Biochemist: How does a small protein cover exposed leucine and aromatic side chains while also satisfying the charged and polar groups around them? That is the problem at this site on a bacterial glutamine amidotransferase.

The target sequence is: MKKIIYLYILESMAEWEVGYILQAISMESMLKKQNREFVIKTVGMSKNPIQTIGGLTITPDCLLDEIDENNIVALLLPGAETWNNEENNQILQKALSYIDKGILVGAICGATLPLADLKVLDKFKHTSNSLDYLTLFSKQYSGKKLYVNCPAVVDCNLITASSSGGLLWAKHIIQYLKVFPCEIIESWYNYYFTGDHIYYTELISQSI

The starting minibinder, 72 residues long, is: SDEVEELLDVLSRSRSSLDRRFADNIRDMIEDGDMDNRELRRAFRVFLNYAPSGSDPRARRLARRVLRALRR

Structural biologist: All the structures here, and every gain or loss in binding, are computed predictions that no measurement has confirmed. At the start, the binder's second helix lays Leu18, Phe22 and Met29 across the target's Leu136 and Phe137. Its third helix brings Arg42 to target Asp132 and Tyr50 to target Asn129 and Tyr133, and the following loop meets target Glu81.

Biochemist: The first round gives the binder glutamine in place of Phe22. What happens?

Structural biologist: The change is predicted to be strongly deleterious. Phe22 rests against target Leu136 and Phe137, and with glutamine no reliable bound arrangement emerges. A polar amide probably suits that greasy patch poorly.

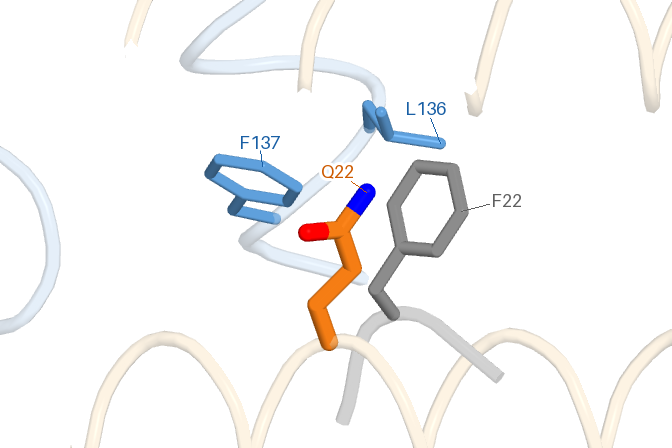
Glutamine in place of Phe22 near target Leu136 and Phe137, with the old side chain gray, the new one orange and target residues blue. Here and below, any dashes link polar atoms that lie close in one sampled model; the text counts only contacts that most of the models share.

Biochemist: And tyrosine in place of both Arg21 and Phe22?

Structural biologist: That comes out far behind the starting design in the prediction. Arg21 forms a salt bridge with target Asp117 and hydrogen bonds to Asn84 and the Phe137 backbone. Tyrosine removes that charge and, at 22, brings a hydroxyl toward nonpolar surface. The variant's placement is uncertain, and the two effects cannot be separated.

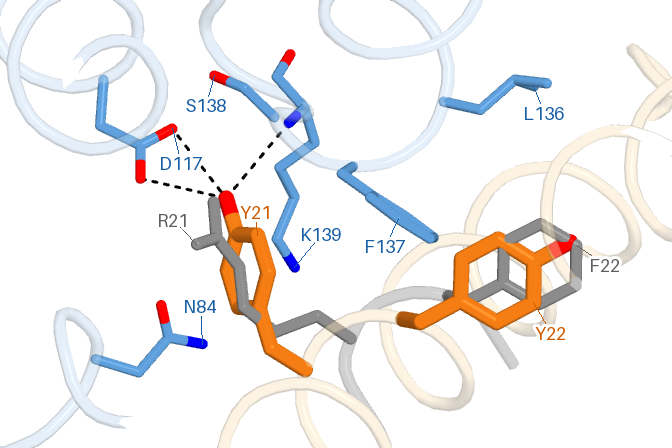
Tyrosines in place of Arg21 and Phe22, with target Asn84, Asp117, Leu136 and Phe137.

Biochemist: What about valine in place of both Leu18 and Ile26?

Structural biologist: The pair is predicted to be deleterious. Leu18 lies against target Glu81 and Phe137, while Ile26 only grazes Leu136. Shorter valines may not reach, though there is no dependable structure to check.

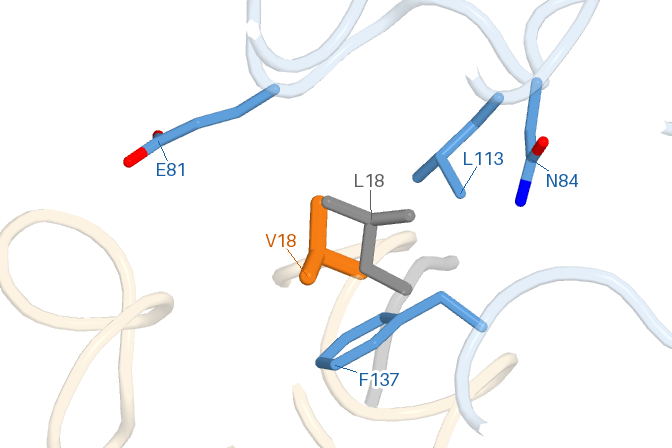
Valine in place of Leu18, with target Glu81, Leu113 and Phe137.

Biochemist: Aspartate in place of Phe22, with tyrosine in place of Met29?

Structural biologist: The prediction puts this far behind. Both original residues cover target Leu136. The new contacts are unclear, but burying a carboxylate against hydrocarbon is generally costly, and the tyrosine may contribute too.

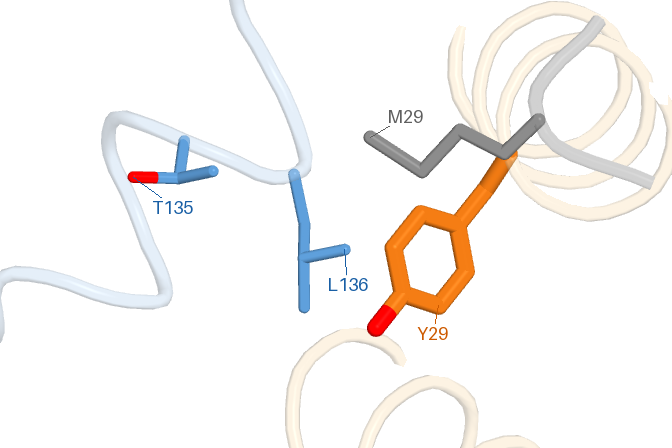
Tyrosine in place of Met29, laid onto the earlier design's pose beside target Thr135 and Leu136.

Biochemist: How does methionine in place of Arg21 fare?

Structural biologist: It is predicted to be neutral, so arginine stays. Methionine gives up the hydrogen bonds and the salt bridge to target Asp117, merely brushing Asn84 and Phe137. Those polar links apparently add little net benefit, perhaps because water competes for them.

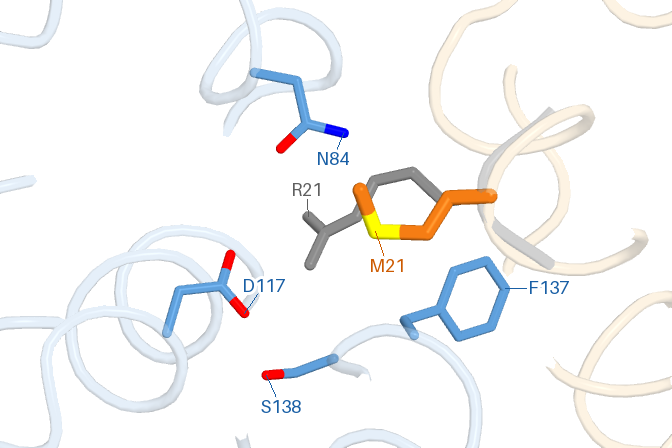
Methionine in place of Arg21, with target Asn84, Asp117 and Phe137.

Biochemist: Next is valine in place of Ser17, with tyrosine in place of Phe22.

Structural biologist: That is predicted to be strongly deleterious. Ser17 only skims target Glu81 and Asn84, whereas Phe22 covers the hydrophobic patch. Neither variant carrying Tyr22 docks convincingly, which casts suspicion on its hydroxyl without isolating it.

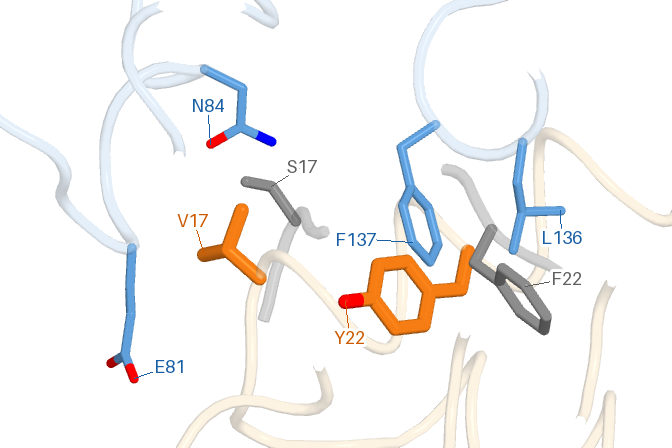
Valine in place of Ser17 and tyrosine in place of Phe22, with target Glu81, Asn84, Leu136 and Phe137.

Biochemist: Glycine in place of Asn25, and glutamate in place of Arg58?

Structural biologist: Together they come out far behind in the prediction. Asn25 hydrogen bonds to the target backbone at Thr135 and Leu136, while Arg58, in the fourth helix, has no lasting contact. Glycine cannot make those side-chain bonds and tends to loosen helices. That is a plausible cause, though no trustworthy complex shows it.

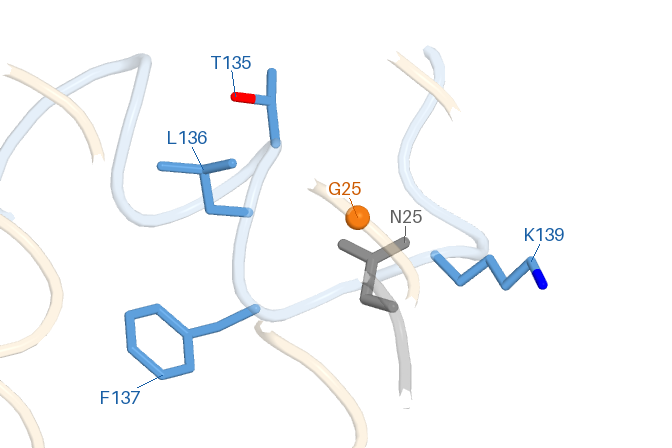
Glycine in place of Asn25, with target Thr135, Leu136 and Lys139.

Biochemist: What of alanine in place of Ser17, phenylalanine in place of Leu18 and methionine in place of Arg21?

Structural biologist: The combination is predicted to be deleterious. Its geometry is unresolved, but methionine alone is neutral, which points toward the other changes or their interplay. A rigid ring may fit between target Glu81 and Phe137 less well than leucine.

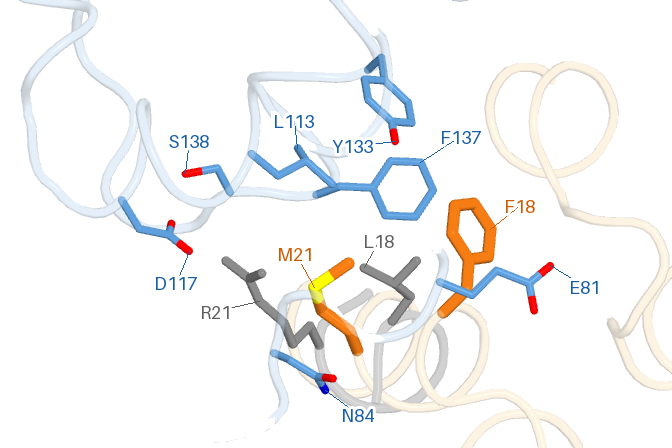
Phenylalanine in place of Leu18 and methionine in place of Arg21, with target Glu81, Asp117 and Phe137.

Biochemist: And leucine in place of Ser17, alone?

Structural biologist: It comes out behind in the prediction. A greasy, branched side chain may sit badly beside the target's polar Glu81 and Asn84, although where it lands is uncertain.

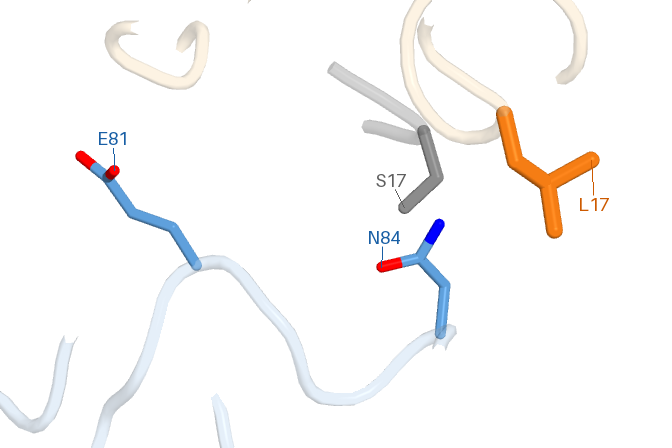
Leucine in place of Ser17, with target Glu81 and Asn84.

Biochemist: Phenylalanine in place of Leu18, with proline in place of Arg21?

Structural biologist: This round is predicted to be deleterious. It alters the side chain lying on target Phe137 and removes arginine's polar links, and proline tends to disrupt helices. Without a credible bound structure, neither change can be singled out.

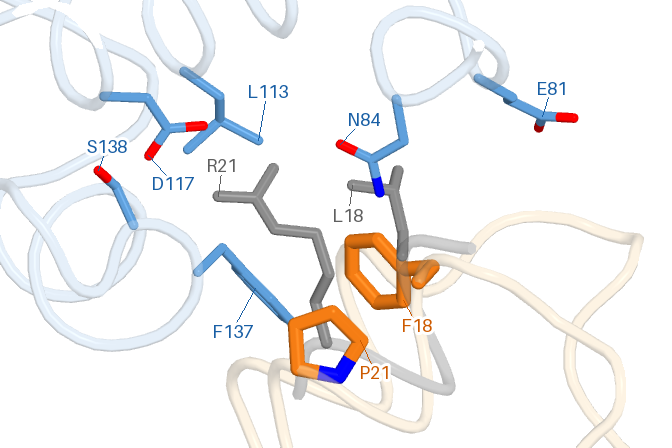
Phenylalanine in place of Leu18 and proline in place of Arg21, with target Glu81, Asp117 and Phe137.

Biochemist: What does histidine in place of Ser17 do?

Structural biologist: The predicted effect is neutral. Histidine settles against target Asn84, and binder Tyr50 gains contact with target Ser130. This edge seems to tolerate polar bulk better than leucine, but the starting sequence remains the best design so far.

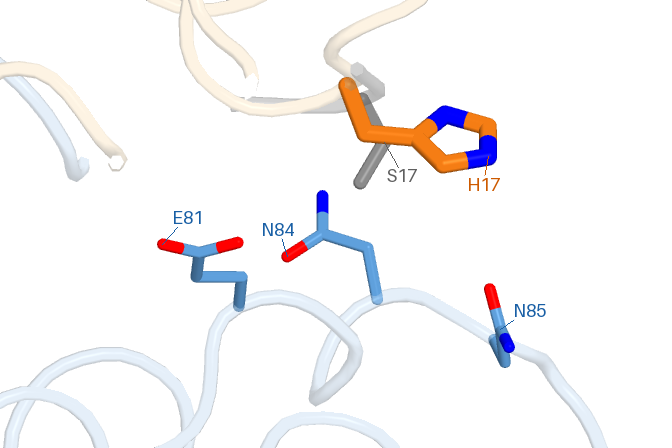
Histidine in place of Ser17, with target Glu81, Asn84 and Asn85.

Biochemist: Now leucine in place of Ile26, tyrosine in place of Phe47 and arginine in place of Ser53?

Structural biologist: These come out ahead in the prediction, and all three are carried forward. In the loop, Arg53 keeps serine's backbone hydrogen bond to target Glu81, forms a salt bridge with it and leans on the target's Ile53. Tyr47 just reaches target Phe137, while Leu26 makes no steady contact. The loop changes most visibly, but the credit belongs to the set.

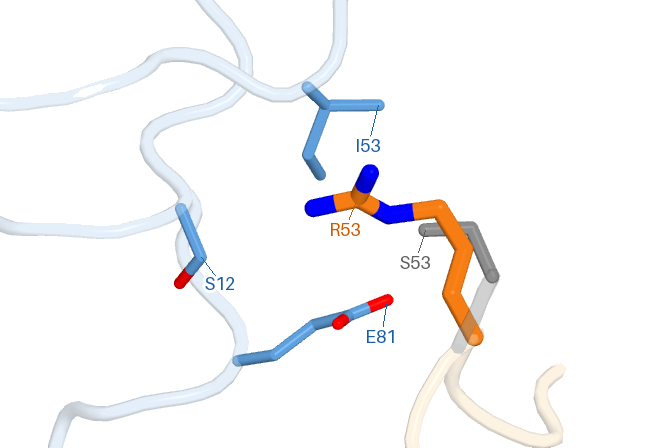
Arginine in place of binder Ser53, with target Ser12, Ile53 and Glu81.

Biochemist: Then leucine in place of that Arg53?

Structural biologist: It is predicted to be neutral, and arginine is retained. Leucine loses the salt bridge and the packing but preserves the backbone hydrogen bond to target Glu81, so arginine's side-chain contacts look dispensable.

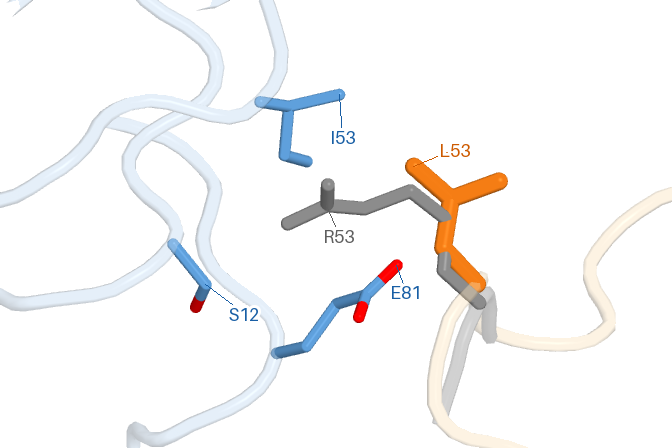
Leucine in place of binder Arg53, with target Ser12, Ile53 and Glu81.

Biochemist: How about alanine in place of Phe22?

Structural biologist: That is predicted to be beneficial, and it joins the best design so far. Alanine still touches target Leu136 and Phe137. Binder Leu26 now meets Leu136, Tyr50 hydrogen bonds to target Ser130, and Arg53 bonds to the target's Ile53 backbone. Meanwhile binder Met29 and Ala43 leave Leu136, and the Glu81 salt bridge goes. A smaller side chain probably lets the helices reseat. Given the glutamine, tyrosine and aspartate variants, this position seems to need nonpolar character more than size.

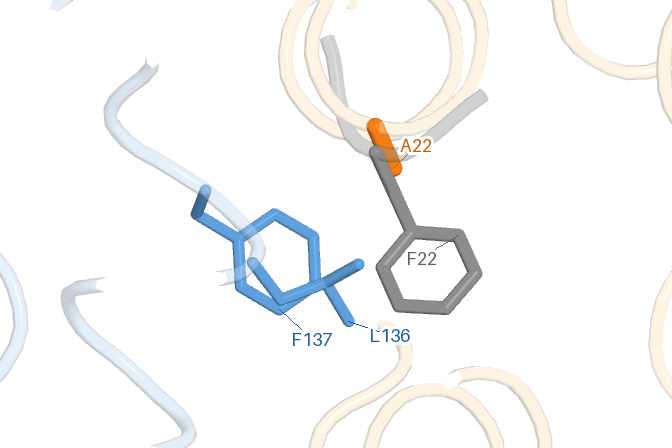
Alanine in place of Phe22, with target Leu136 and Phe137.

Biochemist: And alanine in place of both Asp32 and Val46?

Structural biologist: The pair comes out ahead in the prediction, and both are kept. Ala46, in the third helix, holds on to target Asp132 but loses Leu136, and position 32 has no steady contact either way. Binder Arg42 gains packing against Asp132 and Ser17 a hydrogen bond to target Asn84, while Arg53 loses its bond to target Ile53. The fit may be closer, but neither change is seen alone.

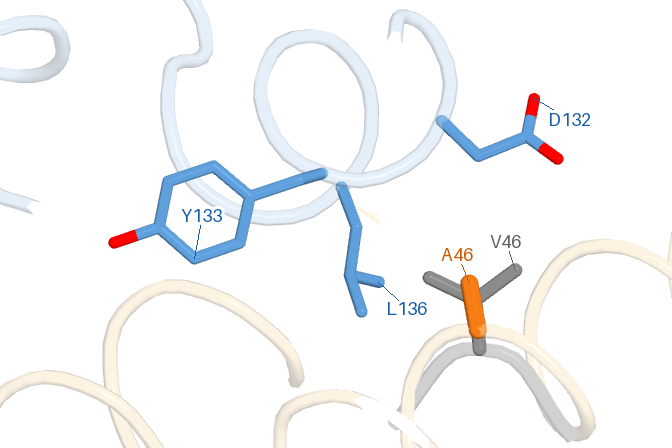
Alanine in place of Val46, with target Asp132, Tyr133 and Leu136.

Biochemist: What about glutamine in place of both Ala22 and Arg53, plus asparagine in place of Arg42?

Structural biologist: In the prediction, that falls far behind the best design so far. No convincing complex forms. A polar group returns to the hydrophobic patch, already costly in the first round, and Arg42's salt bridge to target Asp132 becomes impossible. Each change's share is unknown.

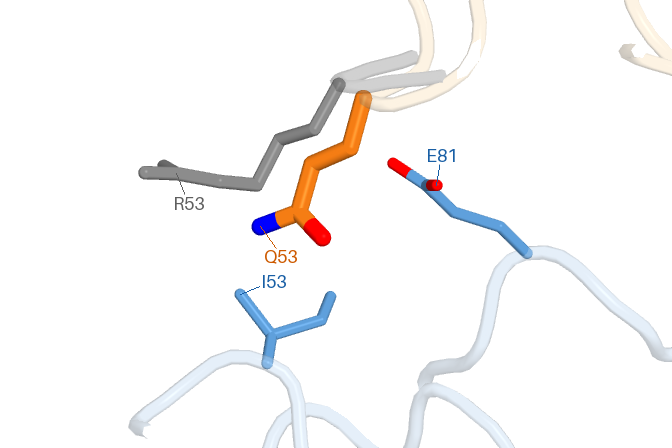
Glutamine in place of binder Arg53, laid onto the earlier design's pose beside target Ile53 and Glu81.

Biochemist: Glycine in place of Tyr50?

Structural biologist: It is predicted to be strongly deleterious. Tyrosine nestles against target Asn129, Ser130 and Tyr133, hydrogen bonding to the Asn129 backbone and to Ser130. Glycine makes only glancing contact with Tyr133 and Phe137, and binder Ser17 loses its bond to Asn84. The ring and hydroxyl together appear to be an anchor.

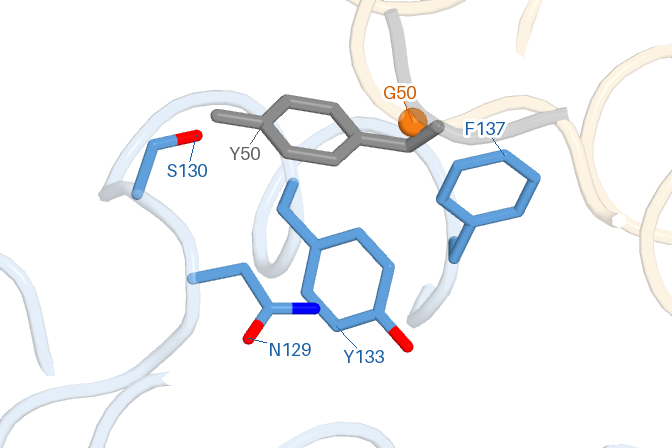
Glycine in place of Tyr50, with target Asn129, Ser130, Tyr133 and Phe137.

Biochemist: And valine in place of Leu48?

Structural biologist: The change is predicted to be beneficial and is kept. Neither side chain at this third-helix position steadily touches the target. Binder Ala46 gains contact with target Leu136 and Tyr50 with Phe137, while Pro52 leaves Glu81. The effect looks indirect, and the contacts do not establish its cause.

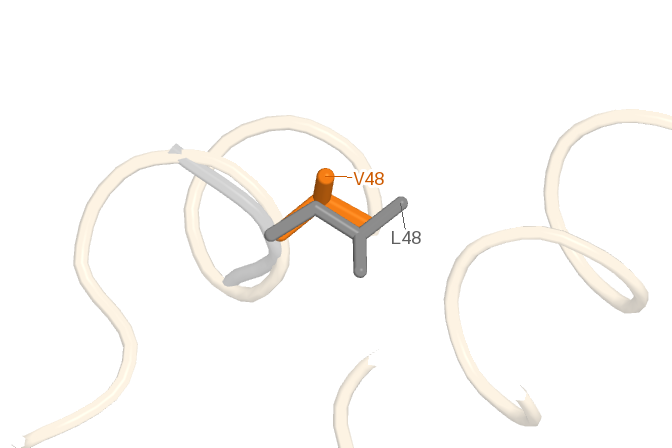
Valine in place of Leu48, with no target residue close enough to be drawn.

Biochemist: Which design is best overall?

Structural biologist: The one carrying Ala22, Leu26, Ala32, Ala46, Tyr47, Val48 and Arg53. It comes out far ahead of the start in the prediction, with a confidently modelled interface.

Its sequence is: SDEVEELLDVLSRSRSSLDRRAADNLRDMIEAGDMDNRELRRAFRAYVNYAPRGSDPRARRLARRVLRALRR

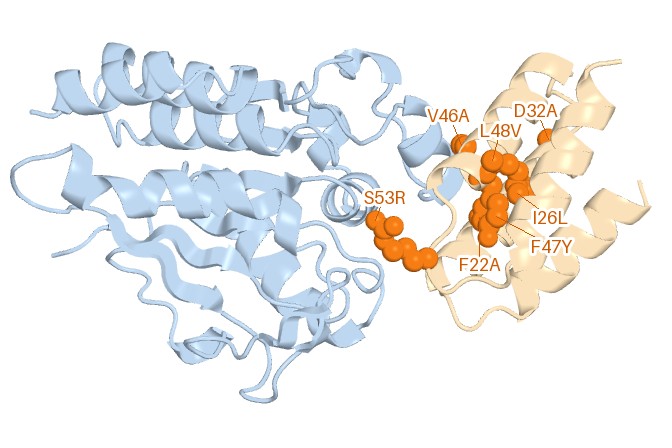
The whole final complex, with the target pale blue, the binder pale orange and side chains that differ from the start as orange spheres.

Biochemist: So what does this target want from a binder?

Structural biologist: The predictions favor a close nonpolar cover over target Leu136 and Phe137, supplied by binder Leu18, Leu26, the Tyr47 ring and small alanines at 22 and 46. Beside it they favor Tyr50, which both packs and hydrogen bonds around target Asn129 and Ser130, and Asn25, which reaches the target backbone.

At the rim, binder Arg42, Asp28 and Arg21 pair with target Asp132, Lys139 and Asp117, and the backbone at binder position 53 bonds to target Glu81. The arginines at 21 and 53 each appear replaceable, so a salt bridge need not mean stronger predicted binding. The predictions argue against polar groups at 22, leucine at 17 and stripping away Tyr50. Less certainly, because those changes come in combinations, they also disfavor replacing Leu18 or putting glycine or proline in the second helix.